Interviewer: What kind of target surface does this binder cover?

Designer: The target is a DUF3052 domain-containing protein from unclassified Betaproteobacteria, and the sequence shown may be just one domain of it. The binder, an antibody Fv, lies over helices and neighbouring loops, where greasy side chains sit among acidic and basic ones. Structures and outcomes alike are computed, not measured: each shift in binding reflects how a structure prediction model rates that variant's interface.

Interviewer: Here are the sequences, numbered sequentially along each chain. H: and L: mark the binder's heavy and light chains; residues without a prefix belong to the target.

Target: MRVLALNPPAHFRALLADAPADLVWLARVAPFDCAVAFADSAKELRAIFTKLEPKLTQDGMIWIAWPKKAAATKTDLHENLVRDIGLDADLVDIKVCAIDSTWSGLKFVRRVRDRVKS

Starting binder: VH: QVQLQQSGPELVRPGVSVKISCKGSGYTLSKGGLHWVKQSHAESLEWIGVIYTRVGRTNYNQKFKDKATMTVDISSSTAYLELARLTSEDSAIYYCARLISPLTDEGYWGQGTLVTVSS VL: DIVMTQTPKFLLVSAGDKVTITCKASQSVFEFVTWYQQKPGQSPKLLIYYASERYAGVPDRFTGSGYGTDFTFTISTVQAEDLAVYFCQQYNNKPHTFGGGTKVEIK

Folding the sequences together gives this model.
Amino acid sequence: MRVLALNPPAHFRALLADAPADLVWLARVAPFDCAVAFADSAKELRAIFTKLEPKLTQDGMIWIAWPKKAAATKTDLHENLVRDIGLDADLVDIKVCAIDSTWSGLKFVRRVRDRVKS
Amino acid sequence: QVQLQQSGPELVRPGVSVKISCKGSGYTLSKGGLHWVKQSHAESLEWIGVIYTRVGRTNYNQKFKDKATMTVDISSSTAYLELARLTSEDSAIYYCARLISPLTDEGYWGQGTLVTVSS
Amino acid sequence: DIVMTQTPKFLLVSAGDKVTITCKASQSVFEFVTWYQQKPGQSPKLLIYYASERYAGVPDRFTGSGYGTDFTFTISTVQAEDLAVYFCQQYNNKPHTFGGGTKVEIK
């Protein structure tokens, strides 16, 4: 599994050090199976999708994390907007969750009918 | 040049339906969302909805959910707006529009389709 | 639905004048406002998105600003070809809603 992390906060970077050894961490954007991207503005989020969608594998996923309302980080992002930006990038959200006390997350995938089967 | 070409004017009687087409040229309608907008007069624009062709999702303005149906034929690069059970209040110019998205940096509108409902 | 209250409804100006149009949203839409120009007999054209980002090819005299509920669109030095109806639109919440338009006429 090839994995990207974009803009991770310091706490999340520490968790990456404990990740399973069979993951291949990419230093730059290349075809990937899983990405976790942290964004605190809609402008940044659109740029993230522009960069990542063309490199996402057919069965891969992109997790988008944005600050919760209670977080100190000010943001123009909220769940419905994050979802809409993902839809504009031809991706569908399939799971919402709190990543931690500071970050909300949405998981985006390609729709099954658009996937190439081997 | 024009990236979205809409079908010509419609003059119809009340109670029938009409189907407006919006054809993309040099451009695939399978990417991102395509929006539909009603213009009843020079200063009255209403968002009808968006169709996300590749993901197979539609979102309608609740006002139009029983009036409008959005579809796309990917093979012909043509989107459609069907308006049902027409009344005089449906007389308007209808536009298809592409907005800026992560997949495209172009935003533009079709030329509009005039629908006139008369008895 | 979010109401976009656009003022003024009409402006009669001379070439070279500054034009200022405002939109007020009934609740915060953050920066998710677009401004369109619709010339007579034409479809709307995108001028400004994200409240302040100028679309490619749009002249420098067109600017936008604002955040939250109060948005401003400005033509710094109006020209004869700027005769049009101008609209704001919010896209923070569905349904996306438009302002009532501002007709700009040149003496």

Interviewer: How does the starting binder sit?

Designer: In the model, CDR-H2 runs along L87, D88 and D90, with H:Y52 and H:V55 in contact. CDR-H3 places H:P102 and H:L103 against F49 and A89. On the light chain, L:F32 covers A42 and L81, while L:K94 pairs with D84.

Interviewer: The first step joins three substitutions: H:R54K, L:E53L and L:N92D. How would you classify the variant?

Designer: H:R54, in CDR-H2, lies against D90. L:E53, in CDR-L2, forms a salt bridge with K43, and L:N92, in CDR-L3, hydrogen-bonds to H78. The variant is classed as affinity-reducing, by prediction, so the starting design remains the current lead. H:K54 still touches D90 and adds D114, and L:D92 keeps the bond to H78, but L:L53 has no steady contact. Losing the charge pair with K43 may contribute, though three changes together can't be separated.

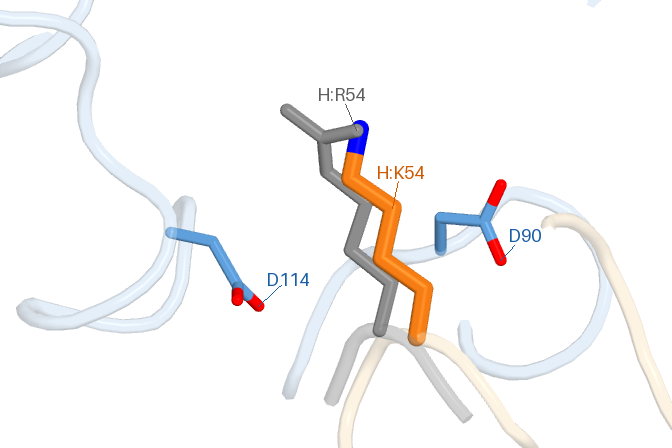
H:R54K beside target D90 and D114, with the old side chain in gray, the new one in orange and the target's residues in blue. Each close-up shows one of several predicted models, with close polar atoms joined by dashes; the description keeps to bonds found in a majority of the models.

Interviewer: Next, L:N92Y alone. Does it strengthen the hold on the target?

Designer: L:N92 offers a hydrogen bond to H78. Yes, the substitution is predicted to strengthen binding, and it becomes the current lead. L:Y92 now lies against D76, H78 and L81, and its side chain hydrogen-bonds to the backbone of D76. The likely reason is size: an aromatic ring covers more of this surface than asparagine can, while the hydroxyl keeps a polar link.

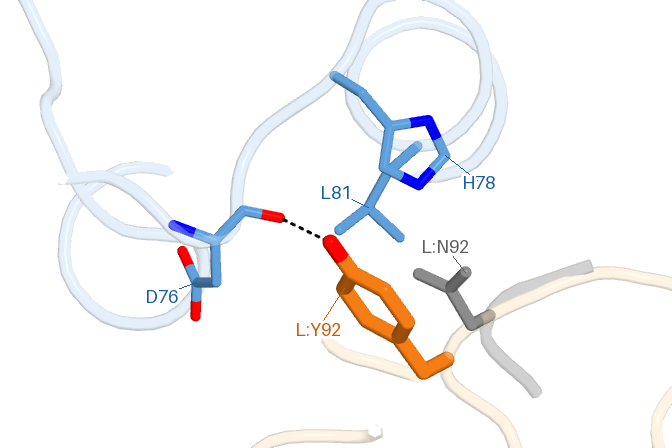
L:N92Y with target D76, H78 and L81.

Interviewer: The next step is L:F30Y. True or false: it impairs recognition?

Designer: L:F30, in CDR-L1, rests on D76. False, according to the prediction: recognition stays steady, and the current lead is unchanged. L:Y30 keeps D76 and adds a side-chain hydrogen bond to the backbone of T75. Perhaps the added hydroxyl gives up about as much contact with water as it gains from the target.

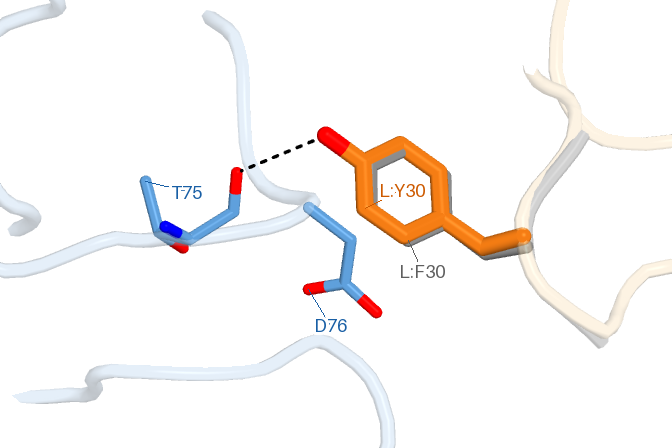
L:F30Y near target T75 and D76.

Interviewer: Then L:N93T. What is the consequence for binding?

Designer: L:N93, in CDR-L3, hydrogen-bonds to H78. Binding is expected to be unaltered, so the substitution isn't carried forward. L:T93 only grazes H78 and the hydrogen bond is gone, which suggests that this bond carries little weight in the prediction.

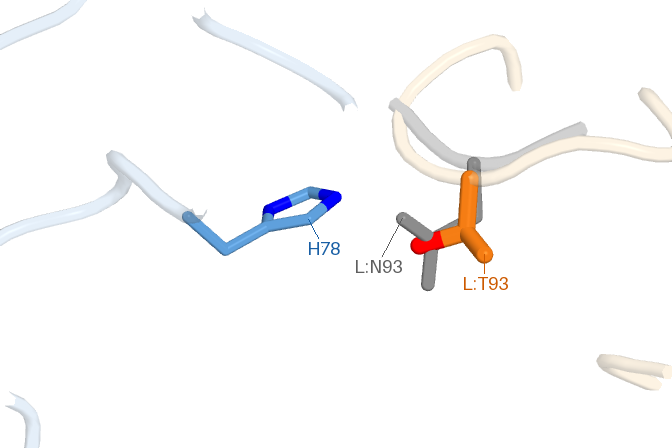
L:N93T next to target H78.

Interviewer: Now L:Y50W. Better or worse than the current lead?

Designer: L:Y50, in CDR-L2, makes only slight contact with R46. The variant is predicted to bind better, and it takes over as the current lead. L:W50 lies against K43. Nearby, L:E31 gains a salt bridge with K43 and L:F32 regains contact with L81; on the heavy chain, H:V55 touches L91 again. Tryptophan's larger aromatic surface probably suits the long side chain of K43.

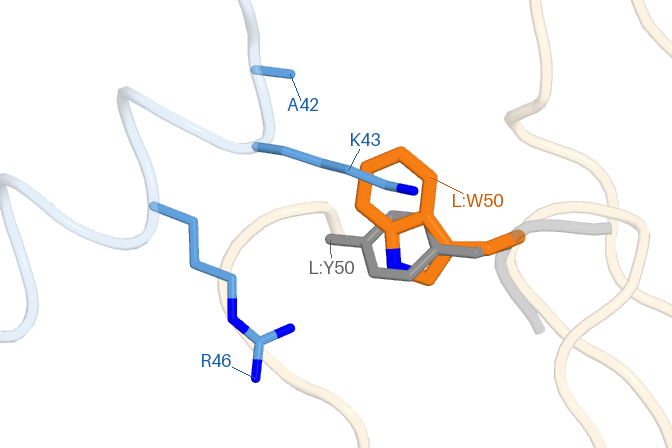
L:Y50W with target A42, K43 and R46.

Interviewer: Back to the heavy chain, with H:N59Y. Does binding rise?

Designer: H:N59, in CDR-H2, comes only marginally near D84. No, predicted binding stays flat, and the current lead stands. H:Y59 does reach L87, but L:K94 loses its packing against D84, and H:R57 ends up close to R83, which carries the same charge. The greasy contact gained may simply be offset.

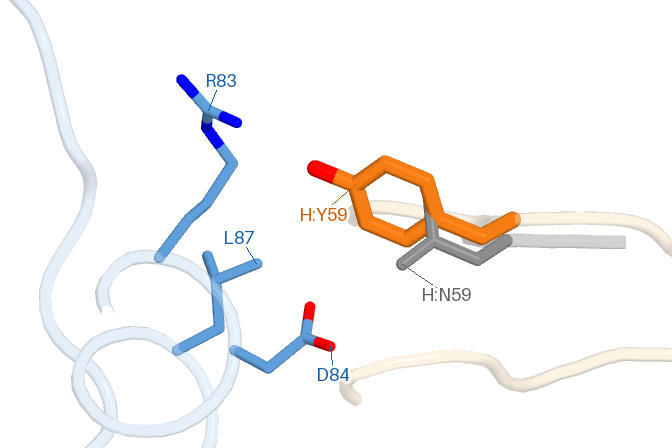
H:N59Y near target R83, D84 and L87.

Interviewer: The next step returns to CDR-L2 with L:W50E. How does it classify?

Designer: L:W50 lies against K43. The substitution is classed as strongly affinity-reducing: predicted binding is far worse, and tryptophan stays. L:E50 forms a salt bridge with R46, yet L:E31 loses its own with K43, and H:V55 no longer touches L91. One new charge pair apparently can't replace the broad aromatic surface.

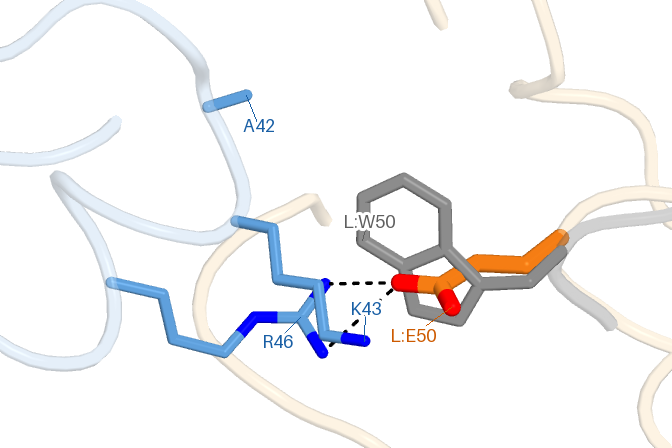
L:W50E with target A42, K43 and R46.

Interviewer: Three heavy-chain substitutions follow: H:K31R, H:Y52K and H:R54G. Do they strengthen the hold?

Designer: H:K31, in CDR-H1, barely meets D90. H:Y52 covers L87 and D88, and H:R54 rests on D90 while its backbone bonds to R113. No, binding is predicted to weaken, and none is kept. H:R31 gains a salt bridge with D90, and H:K52 gains them with D84 and D88 while still touching L87. H:G54 has no side chain left to cover D90. The contacts don't explain the drop clearly, and the three changes can't be told apart.

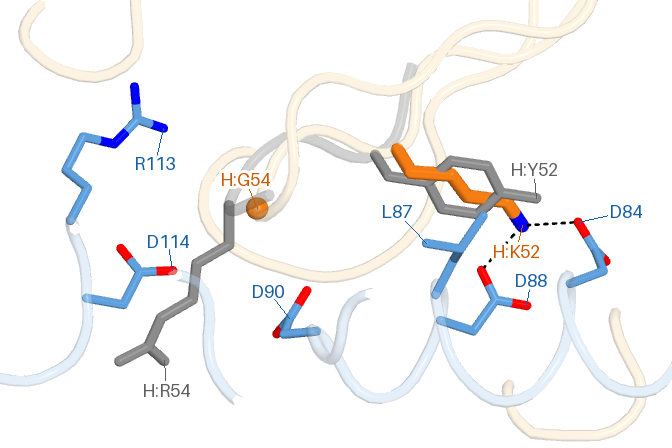
H:Y52K and H:R54G with target L87, D88 and D90 among the residues drawn.

Interviewer: Another trio: H:R54A, H:R57V and L:E31N. True or false: recognition suffers?

Designer: H:R54 touches D90 and R113. H:R57, also in CDR-H2, covers L87 and pairs with D93. L:E31 pairs with K43 but sits near D76, a like charge. False, by prediction: recognition holds steady, and the current lead stays. H:A54 still meets D90 and H:V57 still covers L87, while L:N31 has no steady contact. Losing L:E31 removes an attraction and a repulsion together, which might roughly cancel.

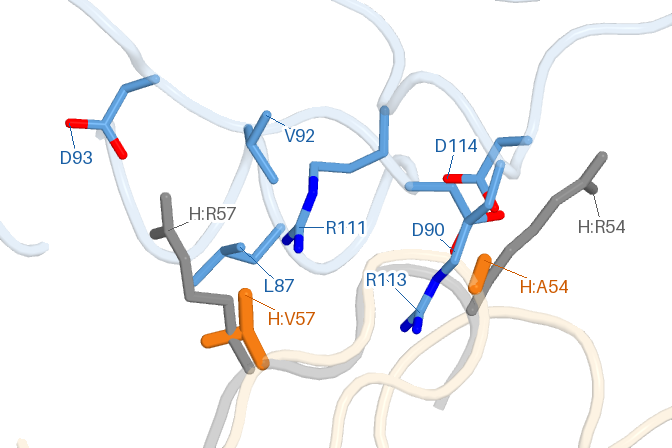
H:R54A and H:R57V with target L87, D90 and D93 among the residues drawn.

Interviewer: Next come H:G56D, H:T104N and L:V33L. What is the consequence?

Designer: H:G56, in CDR-H2, just reaches R113, and H:T104, in CDR-H3, just reaches R46. L:V33, in CDR-L1, has no steady contact. The expected result is unaltered binding, so nothing changes in the current lead. H:D56 forms a salt bridge with R111, while the other two positions stay as marginal as before. Charged groups must shed water to pair, which may absorb the gain.

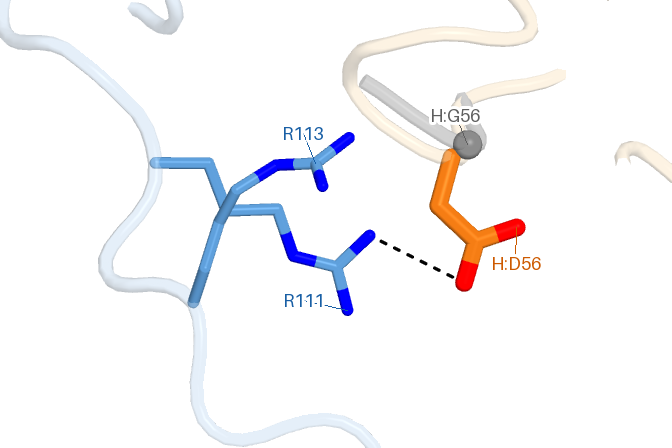
H:G56D near target R111 and R113.

Interviewer: Then H:T104S alone. Better or worse than the current lead?

Designer: H:T104 makes only slight contact with R46. Neither: the prediction puts the two about level, and threonine stays. H:S104 sits just as lightly by R46. Serine is only a methyl group smaller, so a small effect is unsurprising.

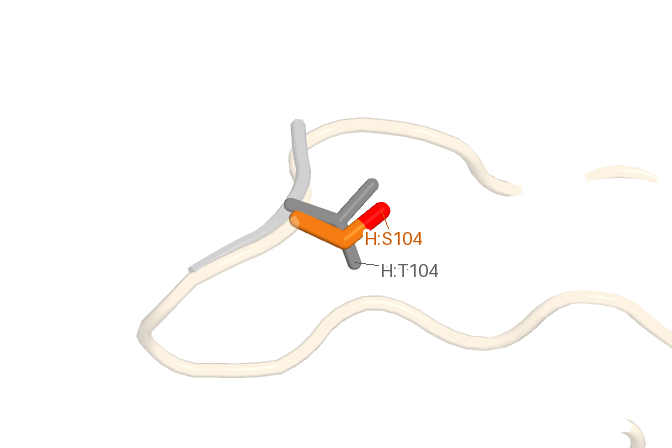
H:T104S, with no target residue close enough to be drawn.

Interviewer: H:R57V now comes by itself. Does binding rise?

Designer: H:R57 covers L87 and forms a salt bridge with D93. No, it is predicted to stay flat, and arginine remains in the current lead. H:V57 keeps L87 but gives up D93, and H:V55 loses L91. The charge pair with D93 therefore seems to add little here.

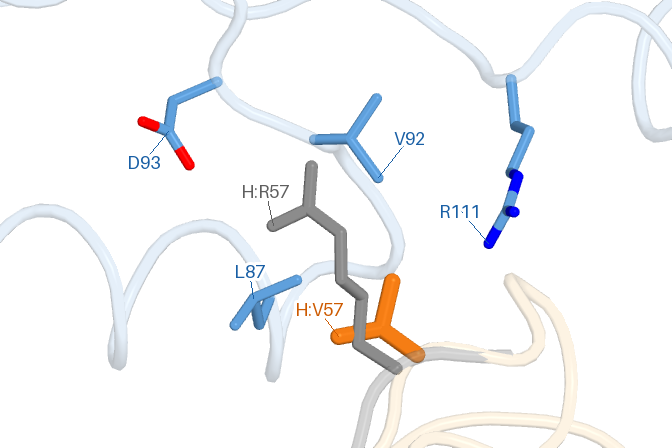
H:R57V with target L87, V92, D93 and R111.

Interviewer: The next step combines H:G56P, H:S101Y and H:L103M. How would you classify it?

Designer: H:G56 barely reaches R113. In CDR-H3, H:S101 hydrogen-bonds to D88, and H:L103 touches R46, I85, D88 and A89. The trio is classed as affinity-enhancing, by prediction, and all three substitutions enter the current lead. H:P56 lies against R111, and H:Y101 spreads over D84, I85 and D88. H:M103 trades I85 for F49, and its backbone bonds to D88, as does H:T104. Tyrosine's larger surface is a plausible contributor, but no variant isolates it.

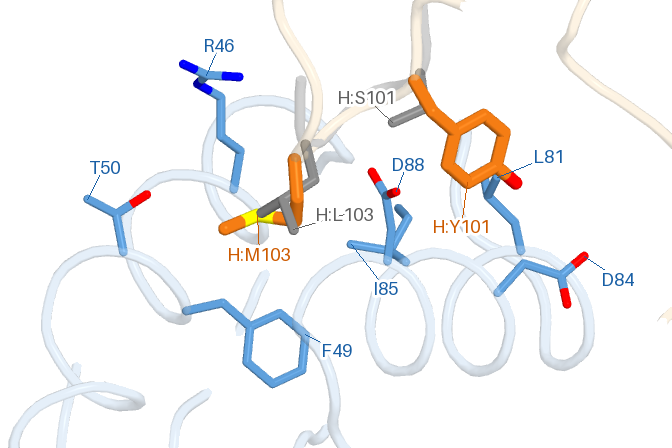
H:S101Y and H:L103M with target F49, D84, I85 and D88 among the residues drawn.

Interviewer: Now H:Y52W, H:P56M and H:P102Y. Do they strengthen the hold?

Designer: H:Y52 covers L87, and its backbone bonds to R113. H:P56 touches R111. H:P102, in CDR-H3, meets I85 and bonds to R46 through its backbone. No, binding is predicted to weaken, and the current lead is kept. H:W52 reaches D84, L87 and D88; H:M56 still touches R111; H:Y102 adds A42 and L81. However, H:D105 loses its salt bridge with R46, which may offset some of that new contact.

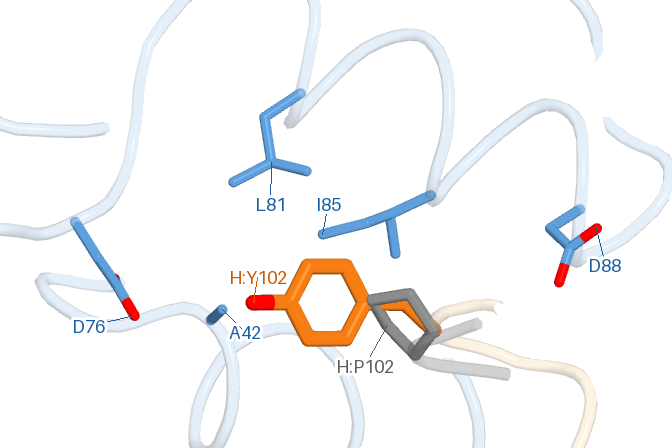
H:P102Y with target A42, L81 and I85 among the residues drawn.

Interviewer: Next, H:R57F, H:T58E and L:F32H. True or false: recognition is impaired?

Designer: H:R57 covers L87 and V92 but sits near R111, a like charge. H:T58 barely meets R113, and L:F32 covers A42, D76 and L81. True, by prediction: recognition is impaired, and none is adopted. H:F57 keeps its contacts and H:E58 gains a salt bridge with R113, but L:H32 retains only a hydrogen bond to D76. Histidine is smaller and more polar than phenylalanine, a poorer match for A42 and L81, though the trio hides each share.

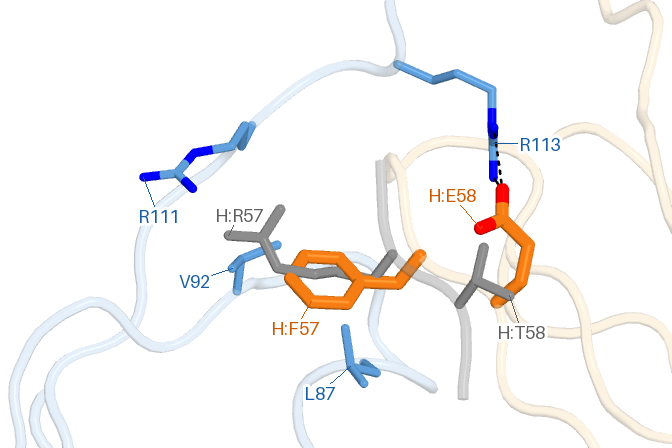
H:R57F and H:T58E with target L87, V92, R111 and R113.

Interviewer: And H:Y52K, H:P56V and L:Y92W?

Designer: H:Y52 covers L87, H:P56 touches R111, and L:Y92 covers D76, H78 and L81. In summary, binding is predicted to be unaltered, so the current lead stands. H:K52 forms salt bridges with D84 and D88, H:V56 barely meets R111, and L:W92 loses L81. H:Y101 also loses I85 and D88. The new charge pairs may be paying for those losses.

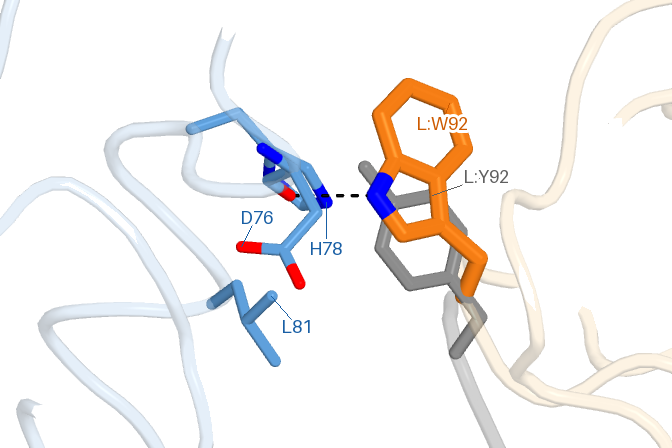
L:Y92W with target D76, H78 and L81.

Interviewer: Which design leads overall?

Designer: The one carrying L:N92Y, L:Y50W, H:G56P, H:S101Y and H:L103M. Its binding is predicted to be far better than the starting design's.

Final binder: VH: QVQLQQSGPELVRPGVSVKISCKGSGYTLSKGGLHWVKQSHAESLEWIGVIYTRVPRTNYNQKFKDKATMTVDISSSTAYLELARLTSEDSAIYYCARLIYPMTDEGYWGQGTLVTVSS VL: DIVMTQTPKFLLVSAGDKVTITCKASQSVFEFVTWYQQKPGQSPKLLIYWASERYAGVPDRFTGSGYGTDFTFTISTVQAEDLAVYFCQQYYNKPHTFGGGTKVEIK

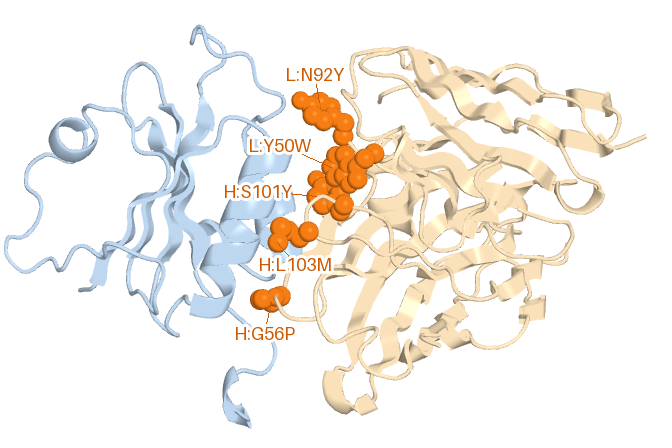
The whole final complex, target in pale blue and binder in pale orange, with side chains that differ from the start as orange spheres.

Interviewer: So what does this target want from a binder?

Designer: The predictions favor broad aromatic side chains on the light chain. Position L:50 wants tryptophan by K43 and should avoid glutamate; both results come from single substitutions. L:92 suits tyrosine, which covers D76, H78 and L81. L:F32 is best kept greasy against A42 and L81, though histidine was judged only in company.

On the heavy chain, H:Y101 and H:M103 cover the helix around D84, I85 and D88, with H:P56 beside R111. They are favored as a group, so their separate shares are unknown. At H:52, tyrosine over L87 remains the safe choice: neither lysine nor tryptophan brings a gain, always alongside other changes. L:F30, L:N93, H:R57, H:N59 and H:T104 each tolerate at least one single substitution with little predicted effect.

Above all, avoid counting on a new salt bridge by itself. Those from L:E50, H:D56, H:K52 and H:E58 all appear in variants with no predicted gain. Here, well-placed surface contact looks the better investment.